Interviewer: The starting design is a 93-residue minibinder against the glucose-specific phosphotransferase enzyme IIA component from Bacillota.

The target sequence: MFSLFKKEKFKIVSPLDGQLILLKDVPDSVFSQKLMGDGFAIIPQSQVVVSPISGVAESVFPTGHAVGIKTKDGIECIVHIGLDTVELNGEGFTSLISQGDYVKAGEPIVQFDSQFIKDKGYNLTTMVVFPSGYEKDFNLGEREVKKGEVLF

The starting binder: MSEAERRIRRRIEEFLDEYFEEGSIHRSAFKRGAYRLLEEAAEAGSPGAYRAIKRLLKRVRELREQGFSEEELFDVKGRLLAEALEEIEEYRR

Backbone model:
Amino acid sequence: MFSLFKKEKFKIVSPLDGQLILLKDVPDSVFSQKLMGDGFAIIPQSQVVVSPISGVAESVFPTGHAVGIKTKDGIECIVHIGLDTVELNGEGFTSLISQGDYVKAGEPIVQFDSQFIKDKGYNLTTMVVFPSGYEKDFNLGEREVKKGEVLF
Amino acid sequence: MSEAERRIRRRIEEFLDEYFEEGSIHRSAFKRGAYRLLEEAAEAGSPGAYRAIKRLLKRVRELREQGFSEEELFDVKGRLLAEALEEIEEYRR
């Protein structure tokens, strides 16, 4: 049996540099009430979003503001960039991956132009939520995090 | 009603039917269905539909906490659908 291929442990990394906050503190009731699942949020200080988990990009929204990633074990994760940012209809977002791509935790998936989006009046708080296949207490406290930093 | 609106109406009806017809509330099924609705609204290029679906999800949660008889639940589904479609039309400017 070869062991040249290391089995990657499941981990969740921060998708951005920024301030980690609890979902309950997100000013969007769909997310703060966990209607899309439990998770955490980042108030971003960087503009390249990396995947929080390793998996298949099962959905890449055409507007670029949301990406769904699924592991082969059935864990589903959604990265939703900003509040109401679907209204920009893709302006300010560049998808770096395509639907069906395999991505590793820490791999770039979306780039956004934070100045442009903020100038349009949008909040860039970014949510990482788990609608299915993963149950965890996301009481991480509030702190600064670095893009790619392992959180779980 | 436009083709996009007919498709969104059908998707919302399917979501409500699935969610209310199971007899019990499966939180994972609700969350997956909600995400799919939002994805479909974004694919249709309709931020108005996206926002209407977010309001629908909040309304479904609020009404679930109140409890309903089987007959009341049927009327609630119809009202939720009508509210969502009205919101979509408000943002078709």
């Amino acid at each position: 049996m070869f062991s040249l291929f290391k089995k990657e442990k499941f981990k969740i990394v921060s998708p951005l540099d920024g301030q980690l906050i609890l979902l309950k503190d997100v000013p969007d009731s769909v997310f703060s009430q966990k209607l899309m699942g439990d998770g955490f949020a980042i108030i971003p200080q960087s503009q390249v979003v990396v995947s929080p988990i390793s998996g298949v990009a099962e959905s890449v929204f055409p507007t670029g503001h949301a990406v769904g990633i699924k592991t082969k074990d059935g864990i589903e994760c959604i990265v939703h960039i900003g509040l109401d940012t679907v209204e920009l209809n893709g302006e300010g977002f560049t998808s770096l991956i395509s639907q069906g791509d395999y991505v590793k935790a820490g791999e770039p998936i979306v780039q956004f132009d934070s100045q442009f989006i903020k100038d349009k009046g949008y909040n860039l708080t970014t949510m990482v939520v788990f609608p299915s296949g993963y149950e965890k207490d996301f009481n991480l406290g509030e702190r600064e995090v670095k893009k790619g930093e392992v959180l779980f | 009603m436009s083709e996009a609106e007919r498709r969104i109406r059908r998707r919302i009806e399917e979501f409500l039917d699935e969610y209310f017809e199971e007899g019990s509330i499966h939180r994972s099924a609700f969350k997956r269905g909600a995400y799919r609705l939002l994805e479909e609204a974004a694919e249709a290029g309709s931020p108005g539909a996206y926002r209407a679906i977010k309001r629908l999800l909040k309304r479904v949660r609020e009404l679930r906490e109140q409890g309903f008889s089987e007959e009341e639940l049927f009327d609630v589904k119809g009202r939720l659908l009508a509210e969502a479609l009205e919101e979509i039309e408000e943002y078709r400017r």

How does it sit?

Designer: Every structure and outcome here is computed from models of the complex, not measured. On the binder's second helix, K31, Y35, L38 and A42 cover a mostly nonpolar surface that includes target M36, F61, I78 and P131. On its third helix, Y50 hydrogen-bonds to target H65 and H80, and K54 forms salt bridges with target D28 and D84. This design is our reference until a candidate betters it.

Interviewer: Does the binder substitution K31R improve, impair or maintain binding?

Designer: It likely improves it greatly, and becomes the reference. Like lysine, arginine lies against target M36, G37 and P131, but it adds a hydrogen bond to the P131 backbone. Its longer reach and flat guanidinium group probably suit that backbone carbonyl. Binder K58 also picks up contact with target V30.

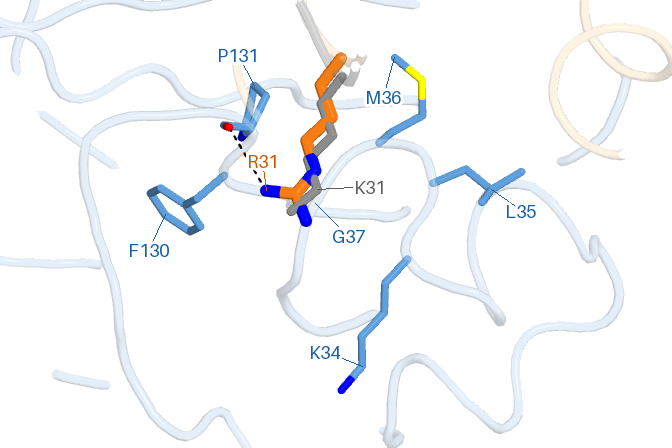
K31R near target M36, G37 and P131, with the old side chain gray, the new one orange and target residues blue. Only one of the repeated predictions is pictured each time, with dashes for its possible hydrogen bonds; only those that persist from model to model count as bonds in the text.

Interviewer: What do you predict for complex formation with F30L/R32Y?

Designer: It is predicted to be strongly disfavored. In the reference, binder F30 only grazes target L35, while R32 makes a salt bridge to target E76 and a hydrogen bond to S132. The candidate has no reliable placement. Losing the charge pair is a plausible cause, but the two substitutions cannot be separated.

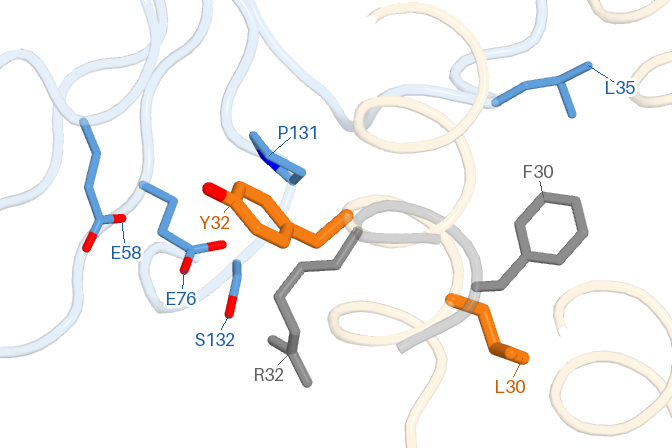
F30L/R32Y with target L35, E76 and S132.

Interviewer: True or false: relative to the reference, Y50F would favor binding.

Designer: False; predicted binding is much worse, and the model cannot settle on a bound arrangement. Phenylalanine keeps the ring that rests against target H65 and V86, but lacks the hydroxyl that bonds to H65 and H80. That suggests the hydroxyl anchors the third helix.

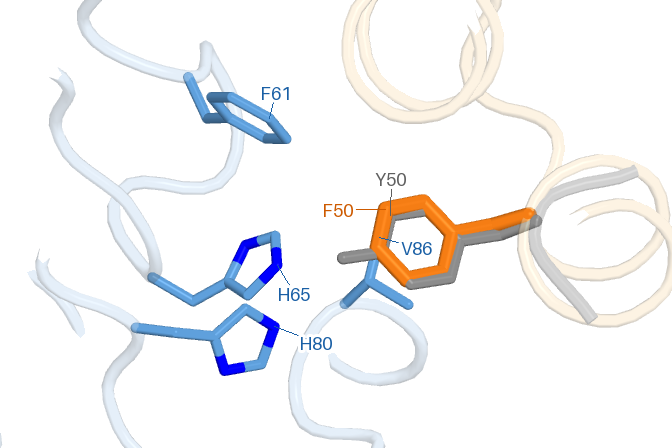
Y50F among target F61, H65, H80 and V86.

Interviewer: Tell me whether R31Y gains or loses affinity.

Designer: It is expected to lose a great deal. No trustworthy complex emerges, so the new contacts are unknown. A rigid aromatic side chain may be unable to follow arginine's path along target M36 and G37 to the P131 backbone.

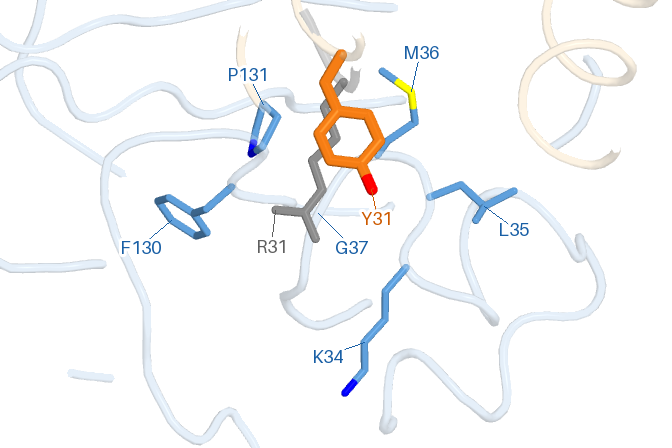
R31Y beside target M36, G37 and P131.

Interviewer: Does binding survive L38K/A42R intact?

Designer: No, it is predicted to weaken sharply, leaving the binder's position uncertain. In the reference, these second-helix residues meet target M36 and F61, respectively. Long, charged side chains probably fit badly on that greasy patch and are costly to strip of water, though either substitution could be responsible.

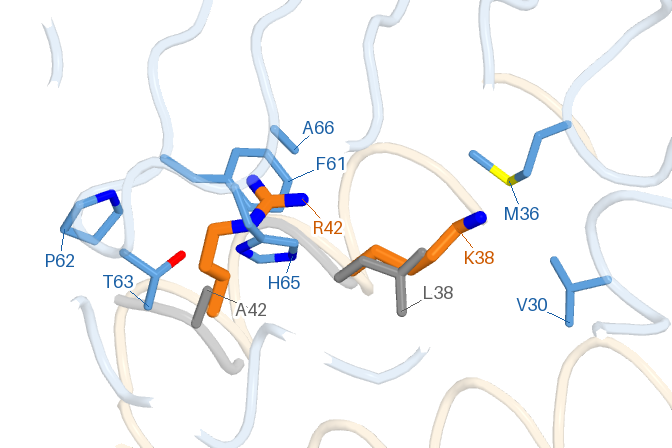
L38K/A42R laid onto the earlier design's pose, near target M36, F61 and P62.

Interviewer: What is your estimate for Y50M?

Designer: It likely impairs binding severely, again without a dependable docking. Methionine is nonpolar enough for target V86, but cannot reproduce tyrosine's hydrogen bonds to target H65 and H80. Together with Y50F, this suggests that hydrophobic bulk is not enough here.

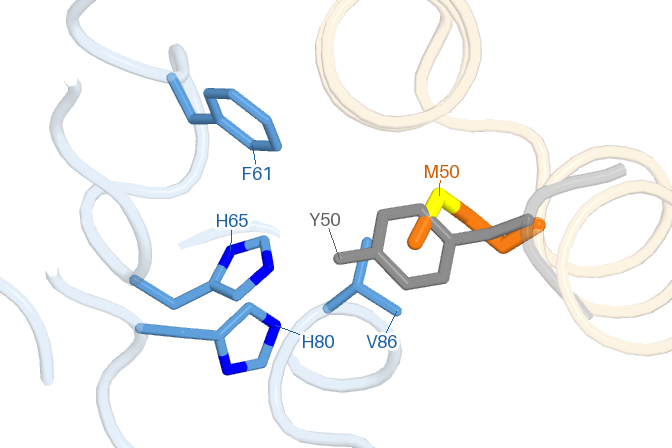
Y50M laid onto the earlier design's pose, near target H65, H80 and V86.

Interviewer: Predict the effect of R7E/R31E on complex formation.

Designer: It is heavily disfavored in the prediction, which finds no convincing fit. Binder R7, on the first helix, has no lasting target contact to lose. Glutamate at binder position 31 is shorter than arginine and cannot donate its hydrogen bond to target P131. I suspect that change, although the pair does not isolate it.

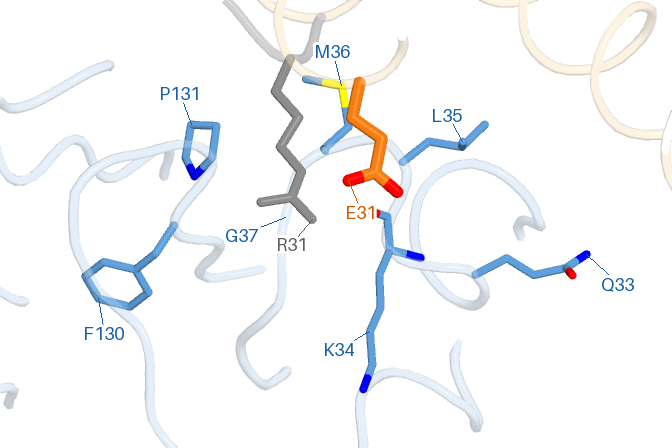
R31E near target K34, M36, G37 and P131.

Interviewer: True or false: K54L would favor binding over the reference.

Designer: False; modeled binding is far weaker. Leucine still touches target V30, but the salt bridges to target D28 and D84 disappear. In this reference, the nonpolar contact apparently does not make up for them.

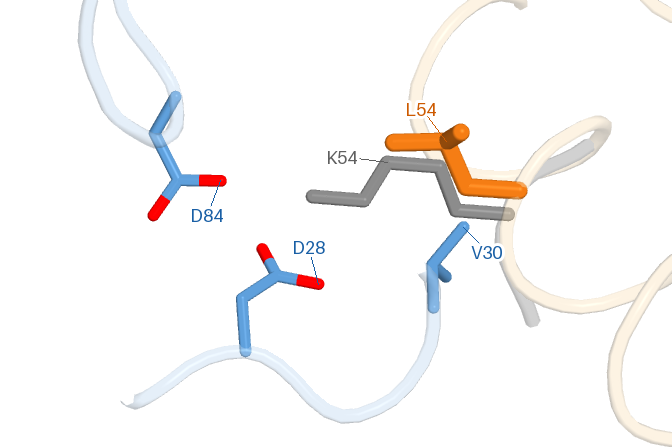
K54L with target D28, V30 and D84.

Interviewer: Does the Y35F candidate gain or lose affinity?

Designer: It gains predicted affinity, so Y35F joins K31R in the reference. Tyrosine hydrogen-bonds to target S59 and the G68 backbone. Phenylalanine gives up those bonds, stays against target M36, F61 and I78, and now nestles against G68. The site is largely nonpolar, so the bonds may not repay the cost of burying a hydroxyl. The same chemical change thus fares oppositely at binder positions 35 and 50.

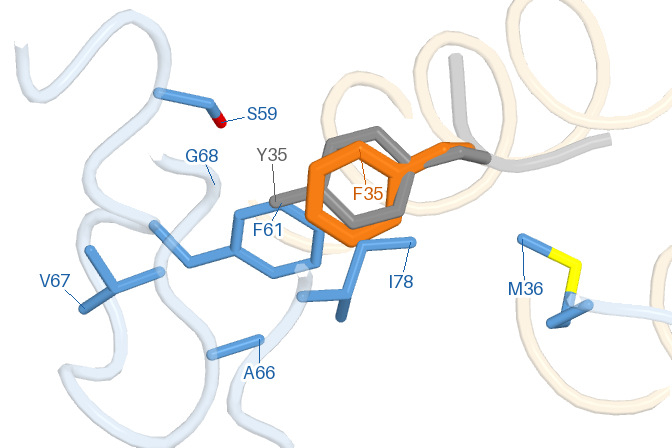
Y35F among target M36, S59, F61, G68 and I78.

Interviewer: Does binding come through S28H/R31V intact?

Designer: No, it is expected to weaken. On the second helix, histidine keeps serine's contact with target S132 and also reaches P131, bonding to its backbone. Valine touches target M36 and P131 but loses G37 and arginine's hydrogen bond. Binder A34 and A42 also let go of target M36 and F61, so the histidine's bond seems insufficient compensation.

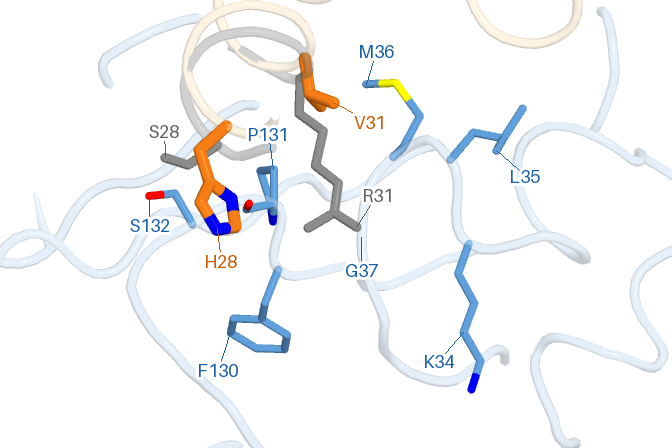
S28H/R31V near target M36, G37, P131 and S132.

Interviewer: Would R9L/G45R improve, impair or maintain binding?

Designer: It likely improves it, and both substitutions enter the reference. Binder G45, in the loop between the interface helices, only brushes target N89. Arginine lies against target P62 and hydrogen-bonds to the N89 backbone. Binder position 9 has no stable target contact before or after. The loop's added reach is the more visible explanation, but R9L may contribute.

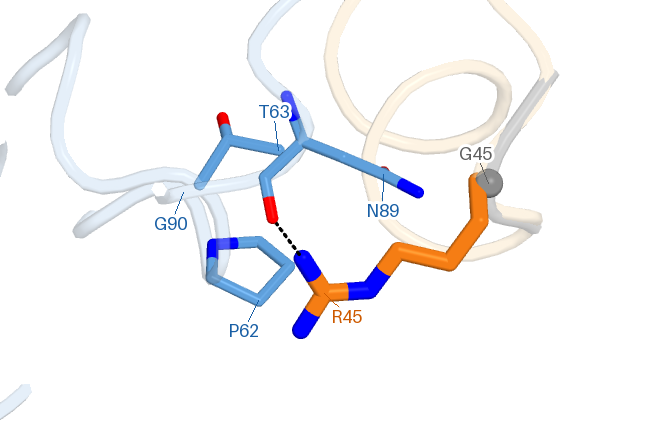
G45R with target P62, T63, N89 and G90.

Interviewer: How does S28A affect complex formation?

Designer: It is predicted to leave it about the same, so the reference keeps serine. Alanine stays against target S132 but loses the hydrogen bond to it, which suggests that bond adds little.

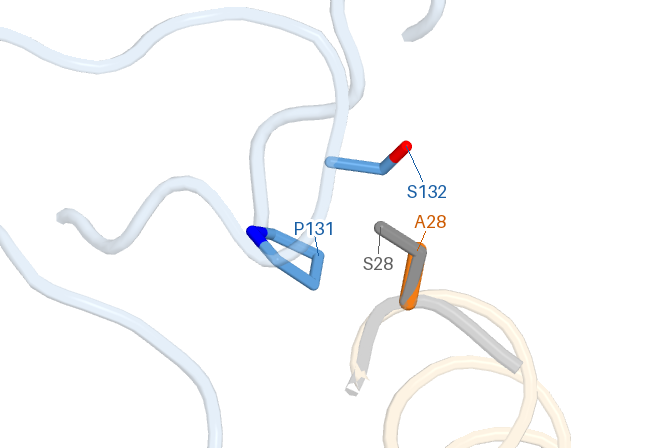
S28A beside target P131 and S132.

Interviewer: True or false: L38I would favor binding.

Designer: False; it is computed to disfavor binding strongly. Isoleucine keeps leucine's contact with target F61 and adds M36, while binder Y50 gains target D84. However, binder R31 loses its bond to target P131, and binder S28 and A34 lose their packing against target S132 and M36. Branching close to the backbone may shift how the second helix sits.

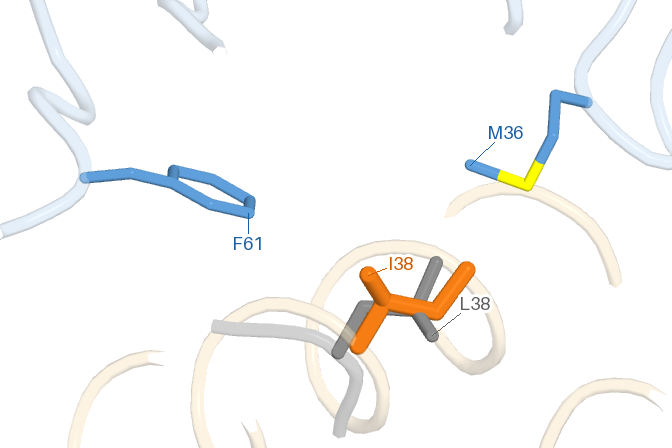
L38I with target M36 and F61.

Interviewer: Is affinity gained or lost with R61N?

Designer: Neither; predicted affinity is essentially unchanged, and the reference stays. Both side chains touch target L35 from the third helix, so that contact seems not to need arginine's length or charge.

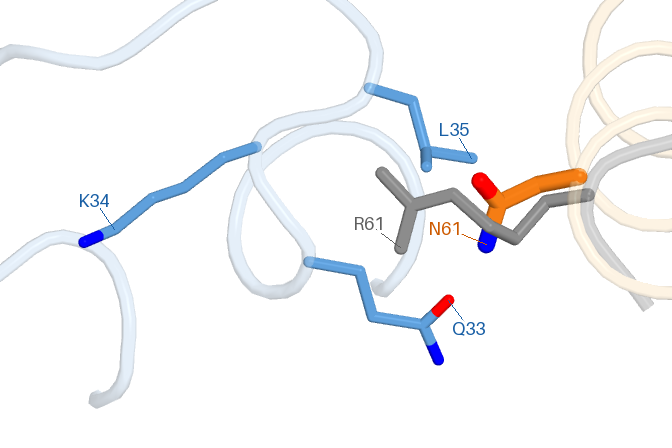
R61N near target Q33, K34 and L35.

Interviewer: Does binding survive F30P/A42V intact?

Designer: No, it weakens greatly in the model. Proline loses the faint contact with target L35, while valine extends alanine's contact with target F61 to P62 and T63. Meanwhile binder R31 loses its bond to target P131, and binder A34 and R45 part from target M36 and P62. Proline could distort the helix, or valine could wedge it away.

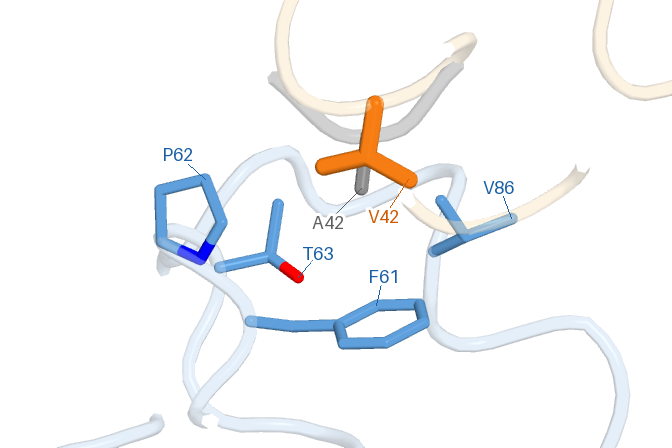
A42V near target F61, P62, T63 and V86.

Interviewer: Estimate what H26F/K54L does to binding.

Designer: It likely maintains it, and the reference stands. Binder position 26, in a loop, makes no consistent target contact with either residue. Leucine again keeps target V30 and loses the salt bridges to D28 and D84, yet the earlier large penalty is absent. H26F or the substitutions adopted since may compensate; the contacts do not explain it.

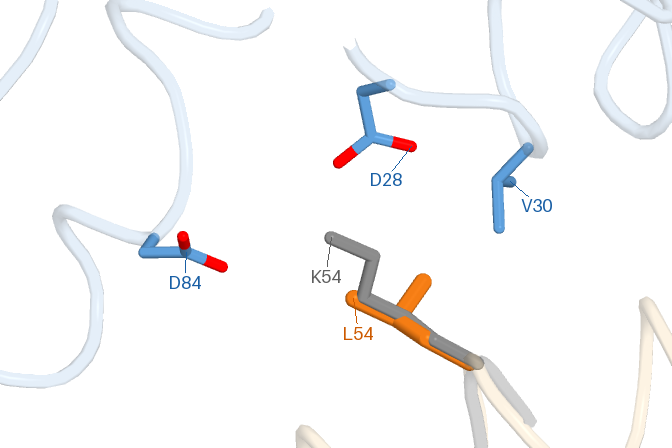
K54L beside target D28, V30 and D84.

Interviewer: What is the prediction for complex formation with R45F/R61M?

Designer: It is predicted to be much less favorable. Phenylalanine loses arginine's hold on target P62 and the N89 backbone, while methionine retains target L35. Binder R31 switches its backbone partner from target P131 to K34, and binder L38 leaves target F61. Since R61N is tolerated, I suspect the loop substitution, though methionine is not cleared.

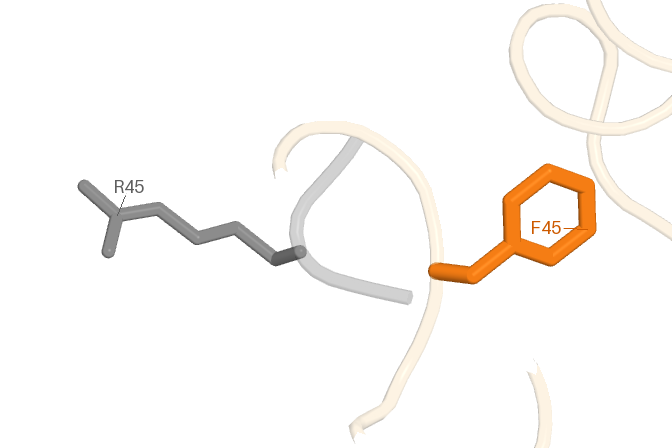
R45F with the old binder laid onto the new pose and no target residue close enough to draw.

Interviewer: True or false: H26F alone would favor binding.

Designer: False; predicted binding is about the same, so it is not carried forward. Unlike histidine, phenylalanine here reaches target L35, and binder R45 gains a hydrogen bond to target N89, without evident benefit. This makes a simple rescue of K54L by H26F less likely.

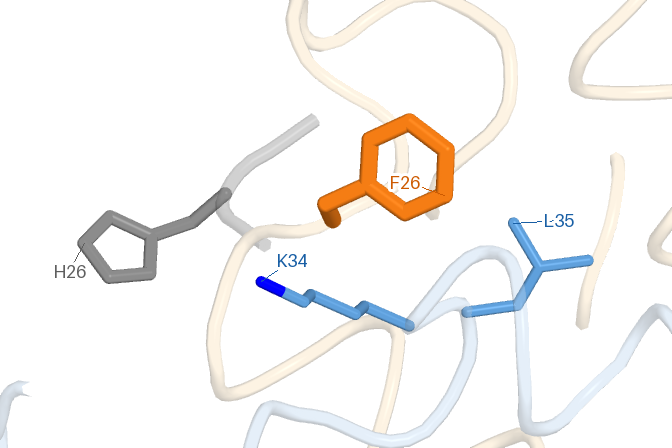
H26F with the old binder laid onto the new pose, near target K34 and L35.

Interviewer: Which design comes out best overall?

Designer: The one carrying R9L/K31R/Y35F/G45R. It is predicted to bind far better than the start, with a confidently modeled interface.

Its sequence: MSEAERRILRRIEEFLDEYFEEGSIHRSAFRRGAFRLLEEAAEARSPGAYRAIKRLLKRVRELREQGFSEEELFDVKGRLLAEALEEIEEYRR

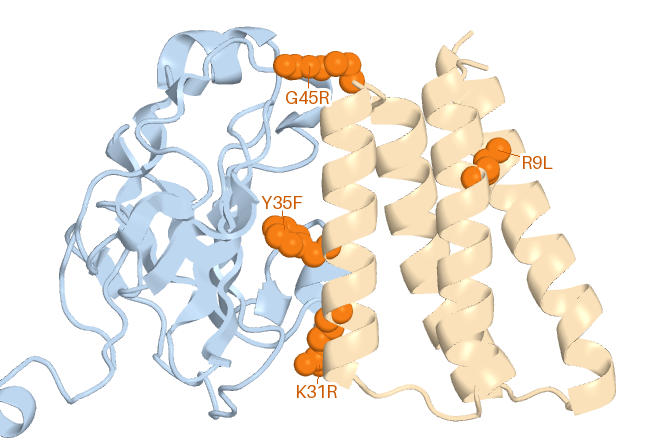
The final complex, with the target pale blue, the binder pale orange and the R9L/K31R/Y35F/G45R side chains as orange spheres.

Interviewer: So what does this target want from a binder?

Designer: The predictions favor a snug nonpolar center over target M36, F61 and I78, built from binder F35, L38 and the small A34 and A42. Beside it, they favor tyrosine at binder position 50, with its hydroxyl meeting target H65 and H80. They also favor arginine at binder position 31, reaching the target P131 backbone, and probably at 45, reaching the target N89 backbone, though that evidence comes from paired substitutions.

Binder R32 and K54 face acidic target residues and seem worth keeping positive, although R32 is never changed alone and the need for K54 depends on the surrounding sequence. Binder positions 26, 28 and 61 tolerate phenylalanine, alanine and asparagine, respectively.

The predictions argue against replacing binder R31 or Y50 and against isoleucine at 38. With less certainty about individual causes, they also disfavor charges in the nonpolar center, extra bulk at 42 and proline in the second helix. A new contact is best judged by what happens across the whole interface, since several candidates that add one locally lose others and are predicted to bind worse.